# Stepwise mutation of a minibinder against a Silvanigrella 4,5-dioxygenase

The target was a 4,5-dioxygenase from Silvanigrella.

Target sequence: MTIIKEVSIEEIDSYHAHVYYEMHNGFEAAKALAQLISNRFQNIIVSNLFDKPVGPHPVPMFEADFSIETFHTFVPWLMLNRQNLNILIHPNTKDMYADHLIFPIWLGNKLELNEEFLRISSNVLKNTTPKERLELM

Starting binder: MSLEEEIAELAEFAMSLPKGGKSNYKNYILFYVSLQEFKREVRKEPDKEKLKEILEELKPVQKKMVEEGGFPF

All structures here were modeled, so read every effect on binding as a prediction rather than a measurement.

## Step 1: E37R and E57R

The binder, serving as the first reference, received E to R at positions 37 and 57. E37 had touched target L125 and P130 and salt-bridged R133, while E57 lay against target L134.

The variant was predicted to be about as effective as the reference and was set aside. R37 kept its packing but faced target R133 with a like charge, and R57 lost contact. The pose shifted, bringing the binder's third helix onto target I45, N48 and F50, which may have compensated.

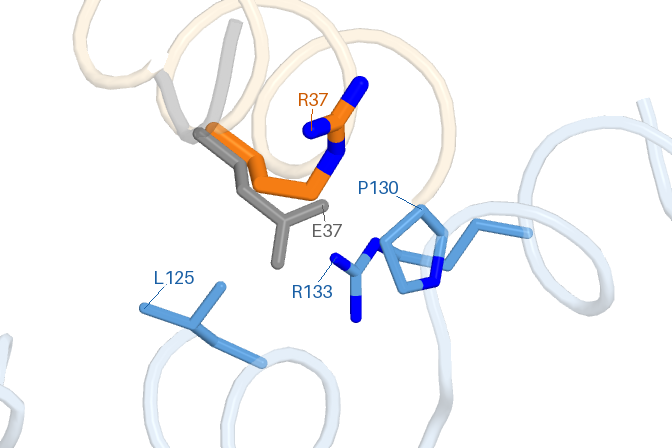
E37R beside target L125, P130 and R133, with the old side chain gray, the new one orange and target residues blue. Only one of the repeated predictions is pictured each time, with dashes for its possible hydrogen bonds; only those that persist from model to model count as bonds in the text.

## Step 2: S16K and K59N

Next came S to K at position 16 and K to N at position 59. S16 had a backbone hydrogen bond with target K52; K59 had no stable partner.

Modeled binding was essentially unaffected, and the reference stood. Neither new residue engaged the target, and the pose moved, trading contacts elsewhere. The lost hydrogen bond seemed dispensable.

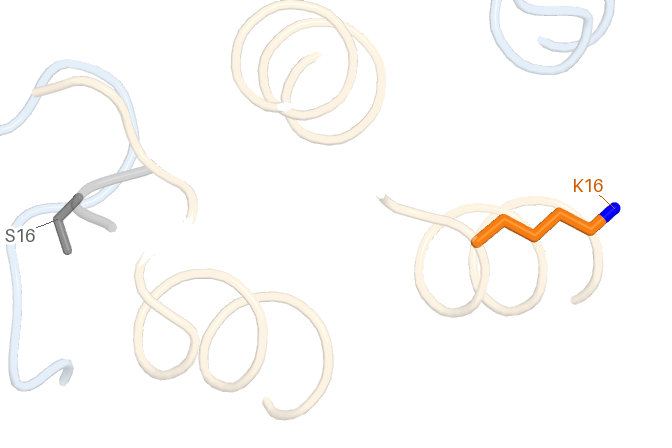
S16K, with the old binder overlaid on the new pose and no target residue near enough to draw.

## Step 3: S16W and I29Y

This step paired S to W at position 16, again the partner of target K52, with I to Y at position 29, which had nestled against target F117, I120 and V124.

Against the reference, the predicted outcome was a wash, and neither was kept. W16 only grazed target F50, while Y29 retained F117 and I120. That hydrophobic patch apparently tolerated a ring.

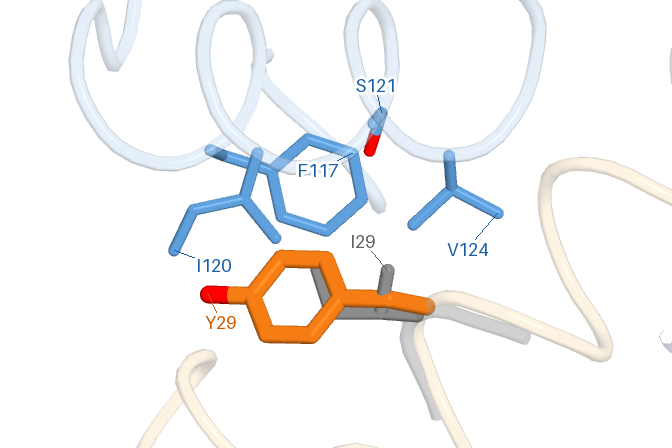
I29Y among target F117, I120, S121 and V124.

## Step 4: R43D and K64R

The mutations were R to D at position 43 and K to R at position 64. R43 had lain against target D65 and F66, salt-bridging D65 and hydrogen-bonding to its backbone. K64 had touched target M137 and bonded to its backbone.

The short version: likely worse binding, so both were dropped. D43 reached only target S14, and R64 lost its partner. An acid probably suited the D65 neighborhood poorly, though either mutation could have been responsible.

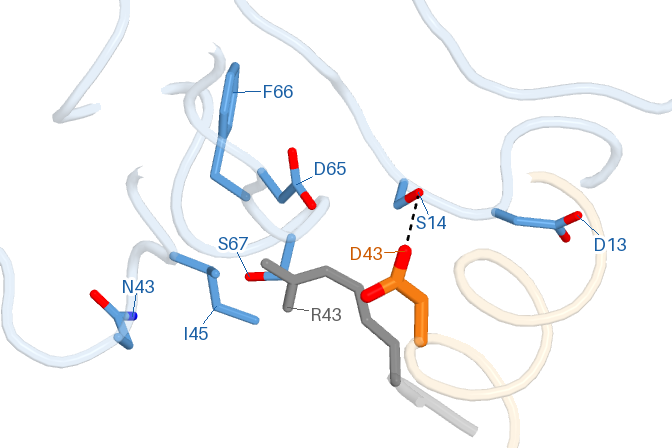
R43D near target S14, D65 and F66.

## Step 5: E9I, E12F and Y25Q

This step combined E to I at position 9, E to F at position 12 and Y to Q at position 25. E9 had no lasting contact, E12 hydrogen-bonded to target N48 and touched F50, and Y25 brushed target F117 and I120.

The modeled variant looked like a better binder and became the reference. In a shifted pose, binder I9 met target L134, binder F13 reached L134 and M137, and binder L55 met I45. F12 and Q25 had no steady partners. Added hydrophobic burial plausibly helped, but no mutation was isolated.

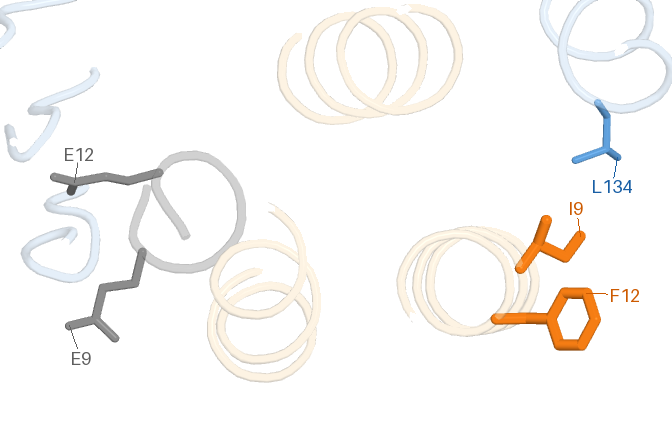
E12F and E9I with target L134, the old binder overlaid on the new pose.

## Step 6: Y32I and R43Y

Y to I at position 32 accompanied R to Y at position 43. Y32 had covered target G55, P56, M96 and F117; R43 touched target S14, D65 and F66 and salt-bridged D65.

This variant was predicted to be a far weaker binder than the reference and was discarded. I32 just skimmed target F117, apparently too short to replace the ring. Y43 kept the packing and bonded to the backbone of D65, but gave up the salt bridge.

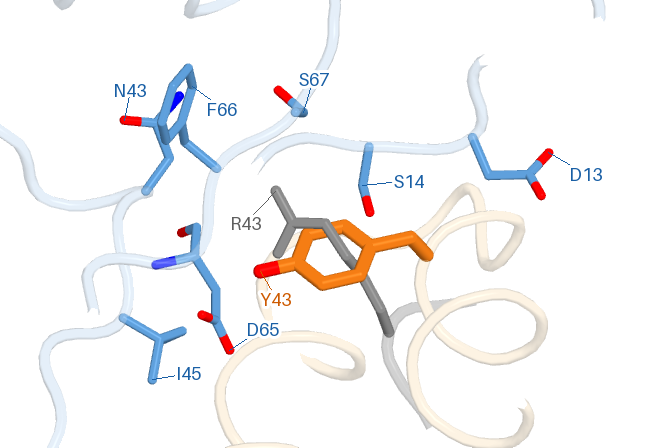
R43Y near target S14, D65 and F66.

## Step 7: L30F, F31Y and V33I

The binder's second helix took L to F at position 30, F to Y at position 31 and V to I at position 33. L30 had contacted target R133, L136 and M137, F31 nothing consistently, and V33 target S121, V124, L125 and R133.

Predicted binding was diminished, so the reference stayed. F30 added target V124, I33 exchanged R133 for M96, and Y31 remained free. The contacts did not explain the loss, though larger side chains may have crowded a snug fit.

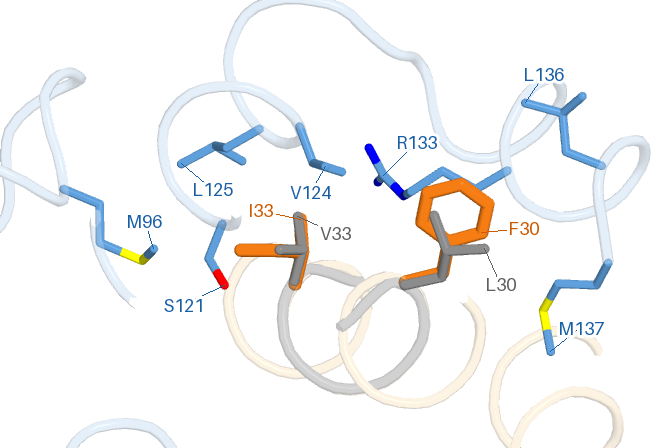
V33I and L30F against target M96, V124, L125, R133 and M137.

## Step 8: F13Q, Y28F and F31V

The mutations were F to Q at position 13, Y to F at position 28 and F to V at position 31. F13 had rested on target L134 and M137, Y28 touched target F117 and bonded to the backbone of G55, and F31 was unengaged.

The computed outcome was a gain over the reference, and all were carried forward. Q13 kept the same partners, F28 retained F117 without the hydrogen bond, and V31 reached M137. Binder Y32 left target G55 and P56. Trimming bulk perhaps improved the fit around M137.

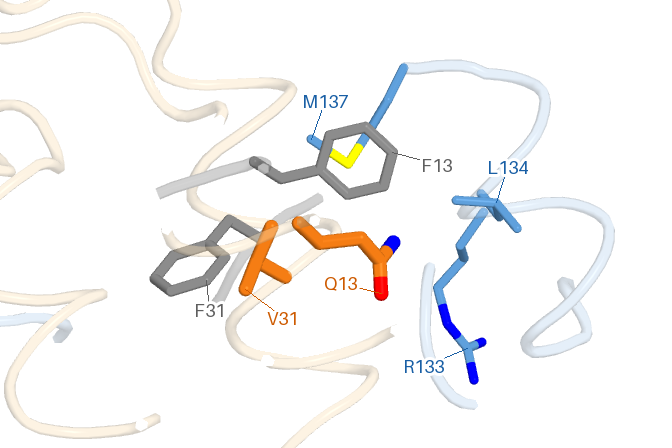
F13Q and F31V near target R133, L134 and M137.

## Step 9: E37R, F71W and P72I

E to R at position 37 returned, with F to W at position 71 and P to I at position 72. E37 had touched target L125 and P130 and paired with R133, F71 leaned on target K52, and P72 grazed target P53.

In short, binding was likely worse, and nothing was retained. R37 kept L125 but again sat near positive R133, W71 moved to target G55 and F117, and I72 lost touch. Since step 1 tolerated R37, repulsion alone was an incomplete explanation; the loop mutations may have contributed.

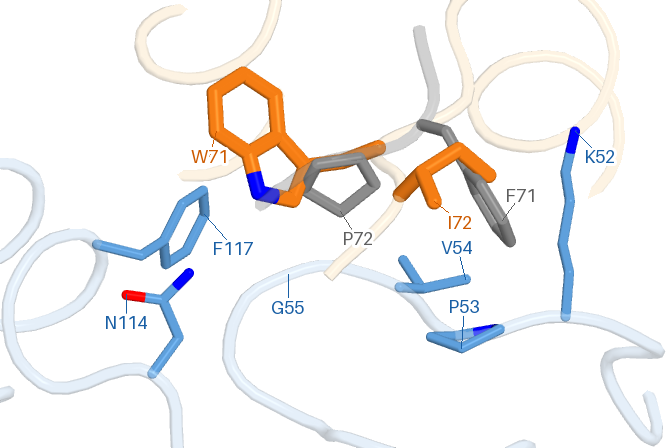
F71W and P72I near target K52, P53, G55 and F117.

## Step 10: R43H, K52I and V66I

This step tried R to H at position 43, K to I at position 52 and V to I at position 66. R43 had held target S14, D65 and F66, binder K52 brushed target Q42 and I45, and V66 contacted target F50 and V54.

The model looked neither better nor worse than the reference, which remained. H43 added target S67 and hydrogen-bonded to D65 in place of the salt bridge. I52 only brushed Q42, I66 lost V54, and binder Q62 left F50. Gains and losses may have canceled.

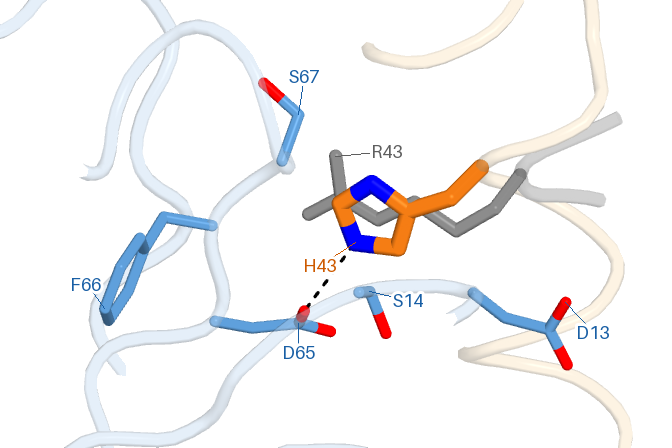
R43H beside target S14, D65, F66 and S67.

## Step 11: Y32I, R43Y and F73N

Y to I at position 32 and R to Y at position 43 were joined by F to N at position 73. Y32 had contacted target M96 and F117, R43 target S14, D65 and F66, and F73 target N114 and F117.

The variant was modeled as a much weaker binder and was not adopted. Y43 behaved as before, while I32 and N73 both lost contact. Stripping rings from around F117 probably hurt, although the pair in step 6 had fared badly without N73.

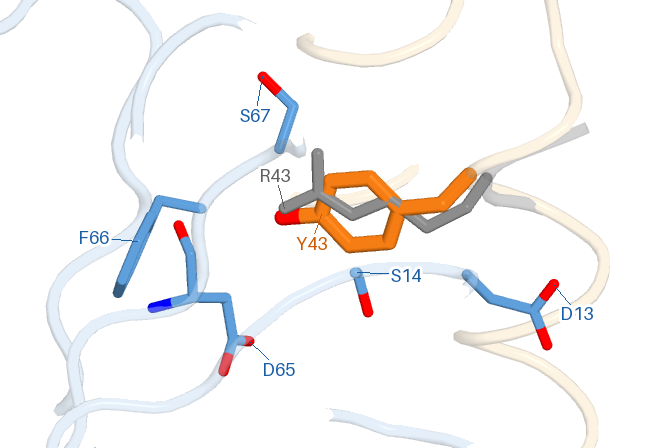
R43Y alongside target S14, D65, F66 and S67.

## Step 12: R40A, K59F and K63R

Here the mutations were R to A at position 40, K to F at position 59 and K to R at position 63. R40 had engaged target N92, the T93 backbone and, through a salt bridge, D99. K59 bonded to the backbone of target V46, and K63 skimmed target N48 and F50.

Expected binding hardly changed, leaving the reference in place. A40 lost its partners, F59 settled on target S47, and R63 grazed N48. The polar links may have been worth little, or were offset by new packing.

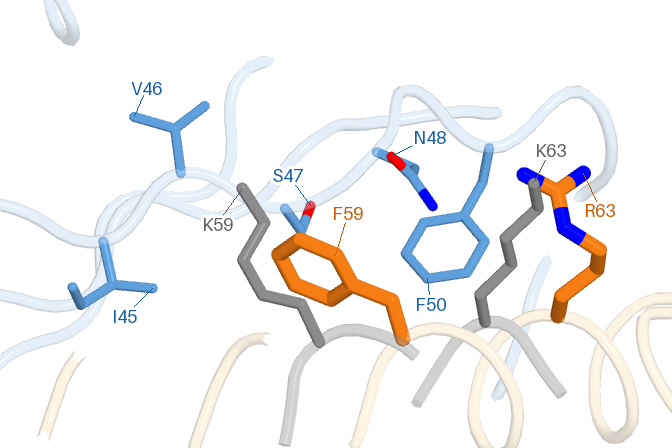
K59F and K63R near target V46, S47, N48 and F50.

## Step 13: I29F and V33W

I to F at position 29 came with V to W at position 33. I29 had fitted against target F117, I120 and S121, and V33 against target S121, V124, L125 and R133.

The predicted outcome was a large loss relative to the reference, and both were dropped. No reliable bound arrangement emerged. Because step 3 tolerated tyrosine at 29, the bulky W33 was the likelier cause, though it was never tested alone.

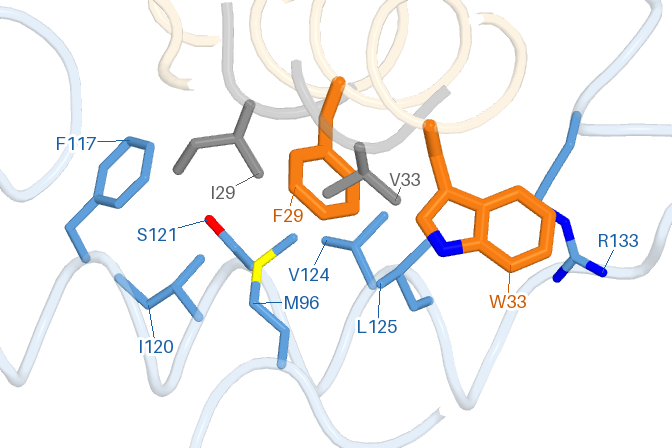
I29F and V33W with target F117, I120, S121, V124 and L125.

## Step 14: Q13W, L17D and V66K

This step made Q to W at position 13, L to D at position 17 and V to K at position 66. Q13 had contacted target L134 and M137, L17 brushed M137, and V66 sat on target F50 and V54.

The upshot was likely worse binding, so the reference held. W13 only grazed M137, D17 touched nothing steadily, and K66 skimmed target L49 through K52. Binder K59 and Q62 also lost their partners. A charge probably fitted poorly on the nonpolar F50 and V54 patch.

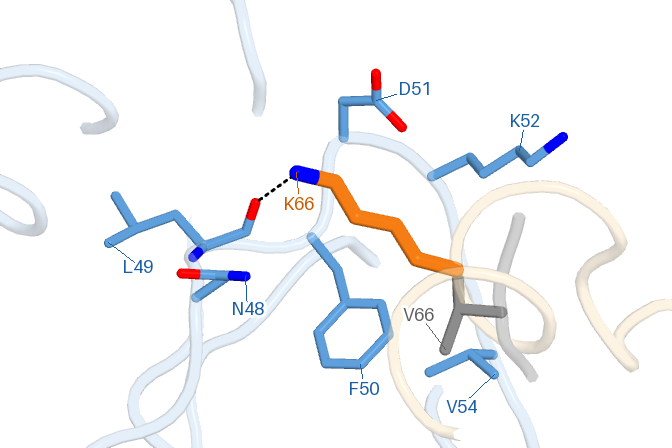
V66K near target F50, D51, K52 and V54.

## Step 15: Y32T and F71P

Y to T at position 32 was paired with F to P at position 71. Y32 had covered target M96 and F117, and F71 rested on target K52.

In the model this looked like a worse binder than the reference, and it was set aside. T32 lost contact, and P71 only brushed target P53 and V54. As with isoleucine, a short side chain at 32 apparently could not span the gap.

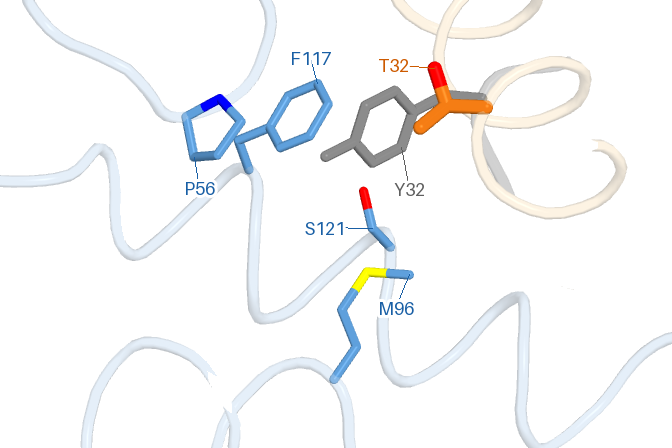
Y32T near target P56, M96 and F117.

## Step 16: I7V and R43H

The mutations were I to V at position 7, which had no regular target contact, and R to H at position 43, which had touched target S14, D65 and F66 and salt-bridged D65.

The variant was predicted to be a stronger binder and replaced the reference. V7 stayed off the interface, while H43 again added target S67 and hydrogen-bonded to D65. Binder R40 gained target D13 and K94, and binder K48 salt-bridged target E69. Histidine may have helped once freed of its step 10 companions, but an indirect effect of V7 remained possible.

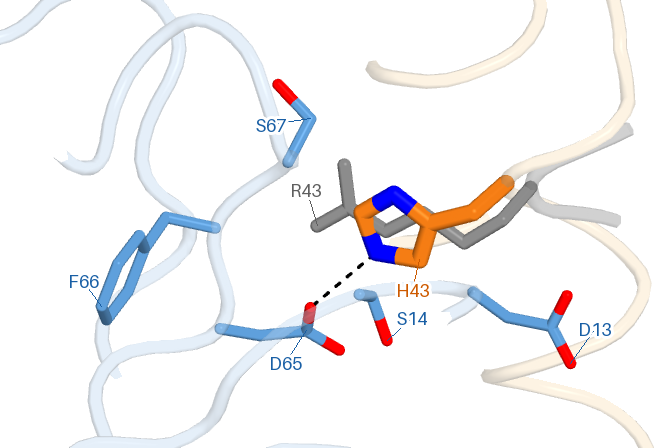
R43H among target D13, S14, D65, F66 and S67.

## The resulting design

The best design combined the mutations from steps 5, 8 and 16 and was predicted to bind far better than the start.

Final binder: MSLEEEVAILAFQAMSLPKGGKSNQKNFILVYVSLQEFKREVHKEPDKEKLKEILEELKPVQKKMVEEGGFPF

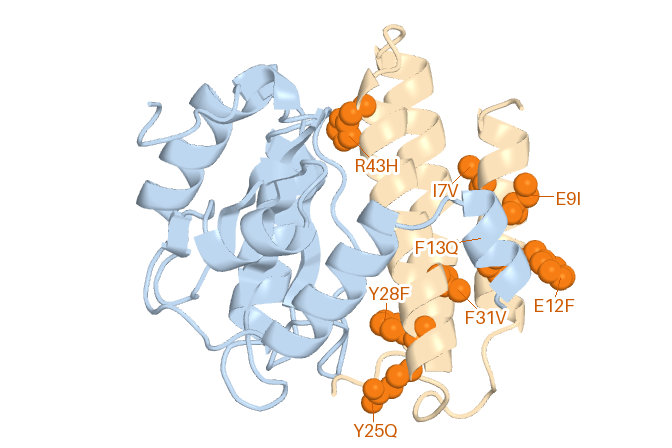
The final complex, with the target pale blue, the binder pale orange and side chains that differ from the start as orange spheres.

## What this target wants

The predictions favored a largely hydrophobic face on the binder's second helix. Binder F28, I29 and Y32, helped by F73, covered target F117, with Y32 also reaching M96. Binder V33 fitted against target V124 and L125, while L30, V31 and Q13 surrounded M137. The preferred pattern was an aromatic at 32, a compact side chain at 33 and moderate aliphatic ones at 30 and 31.

Around that core, the models favored histidine or arginine at 43 facing target D65, and a small nonpolar residue at 66 on target F50 and V54. Binder E37 complemented target R133, though its charge was not always needed.

Designs with a short residue at 32, extra bulk at 33, aspartate or tyrosine at 43, or lysine at 66 were all predicted to bind worse. Those mutations always came with others, so they are patterns to avoid rather than isolated causes.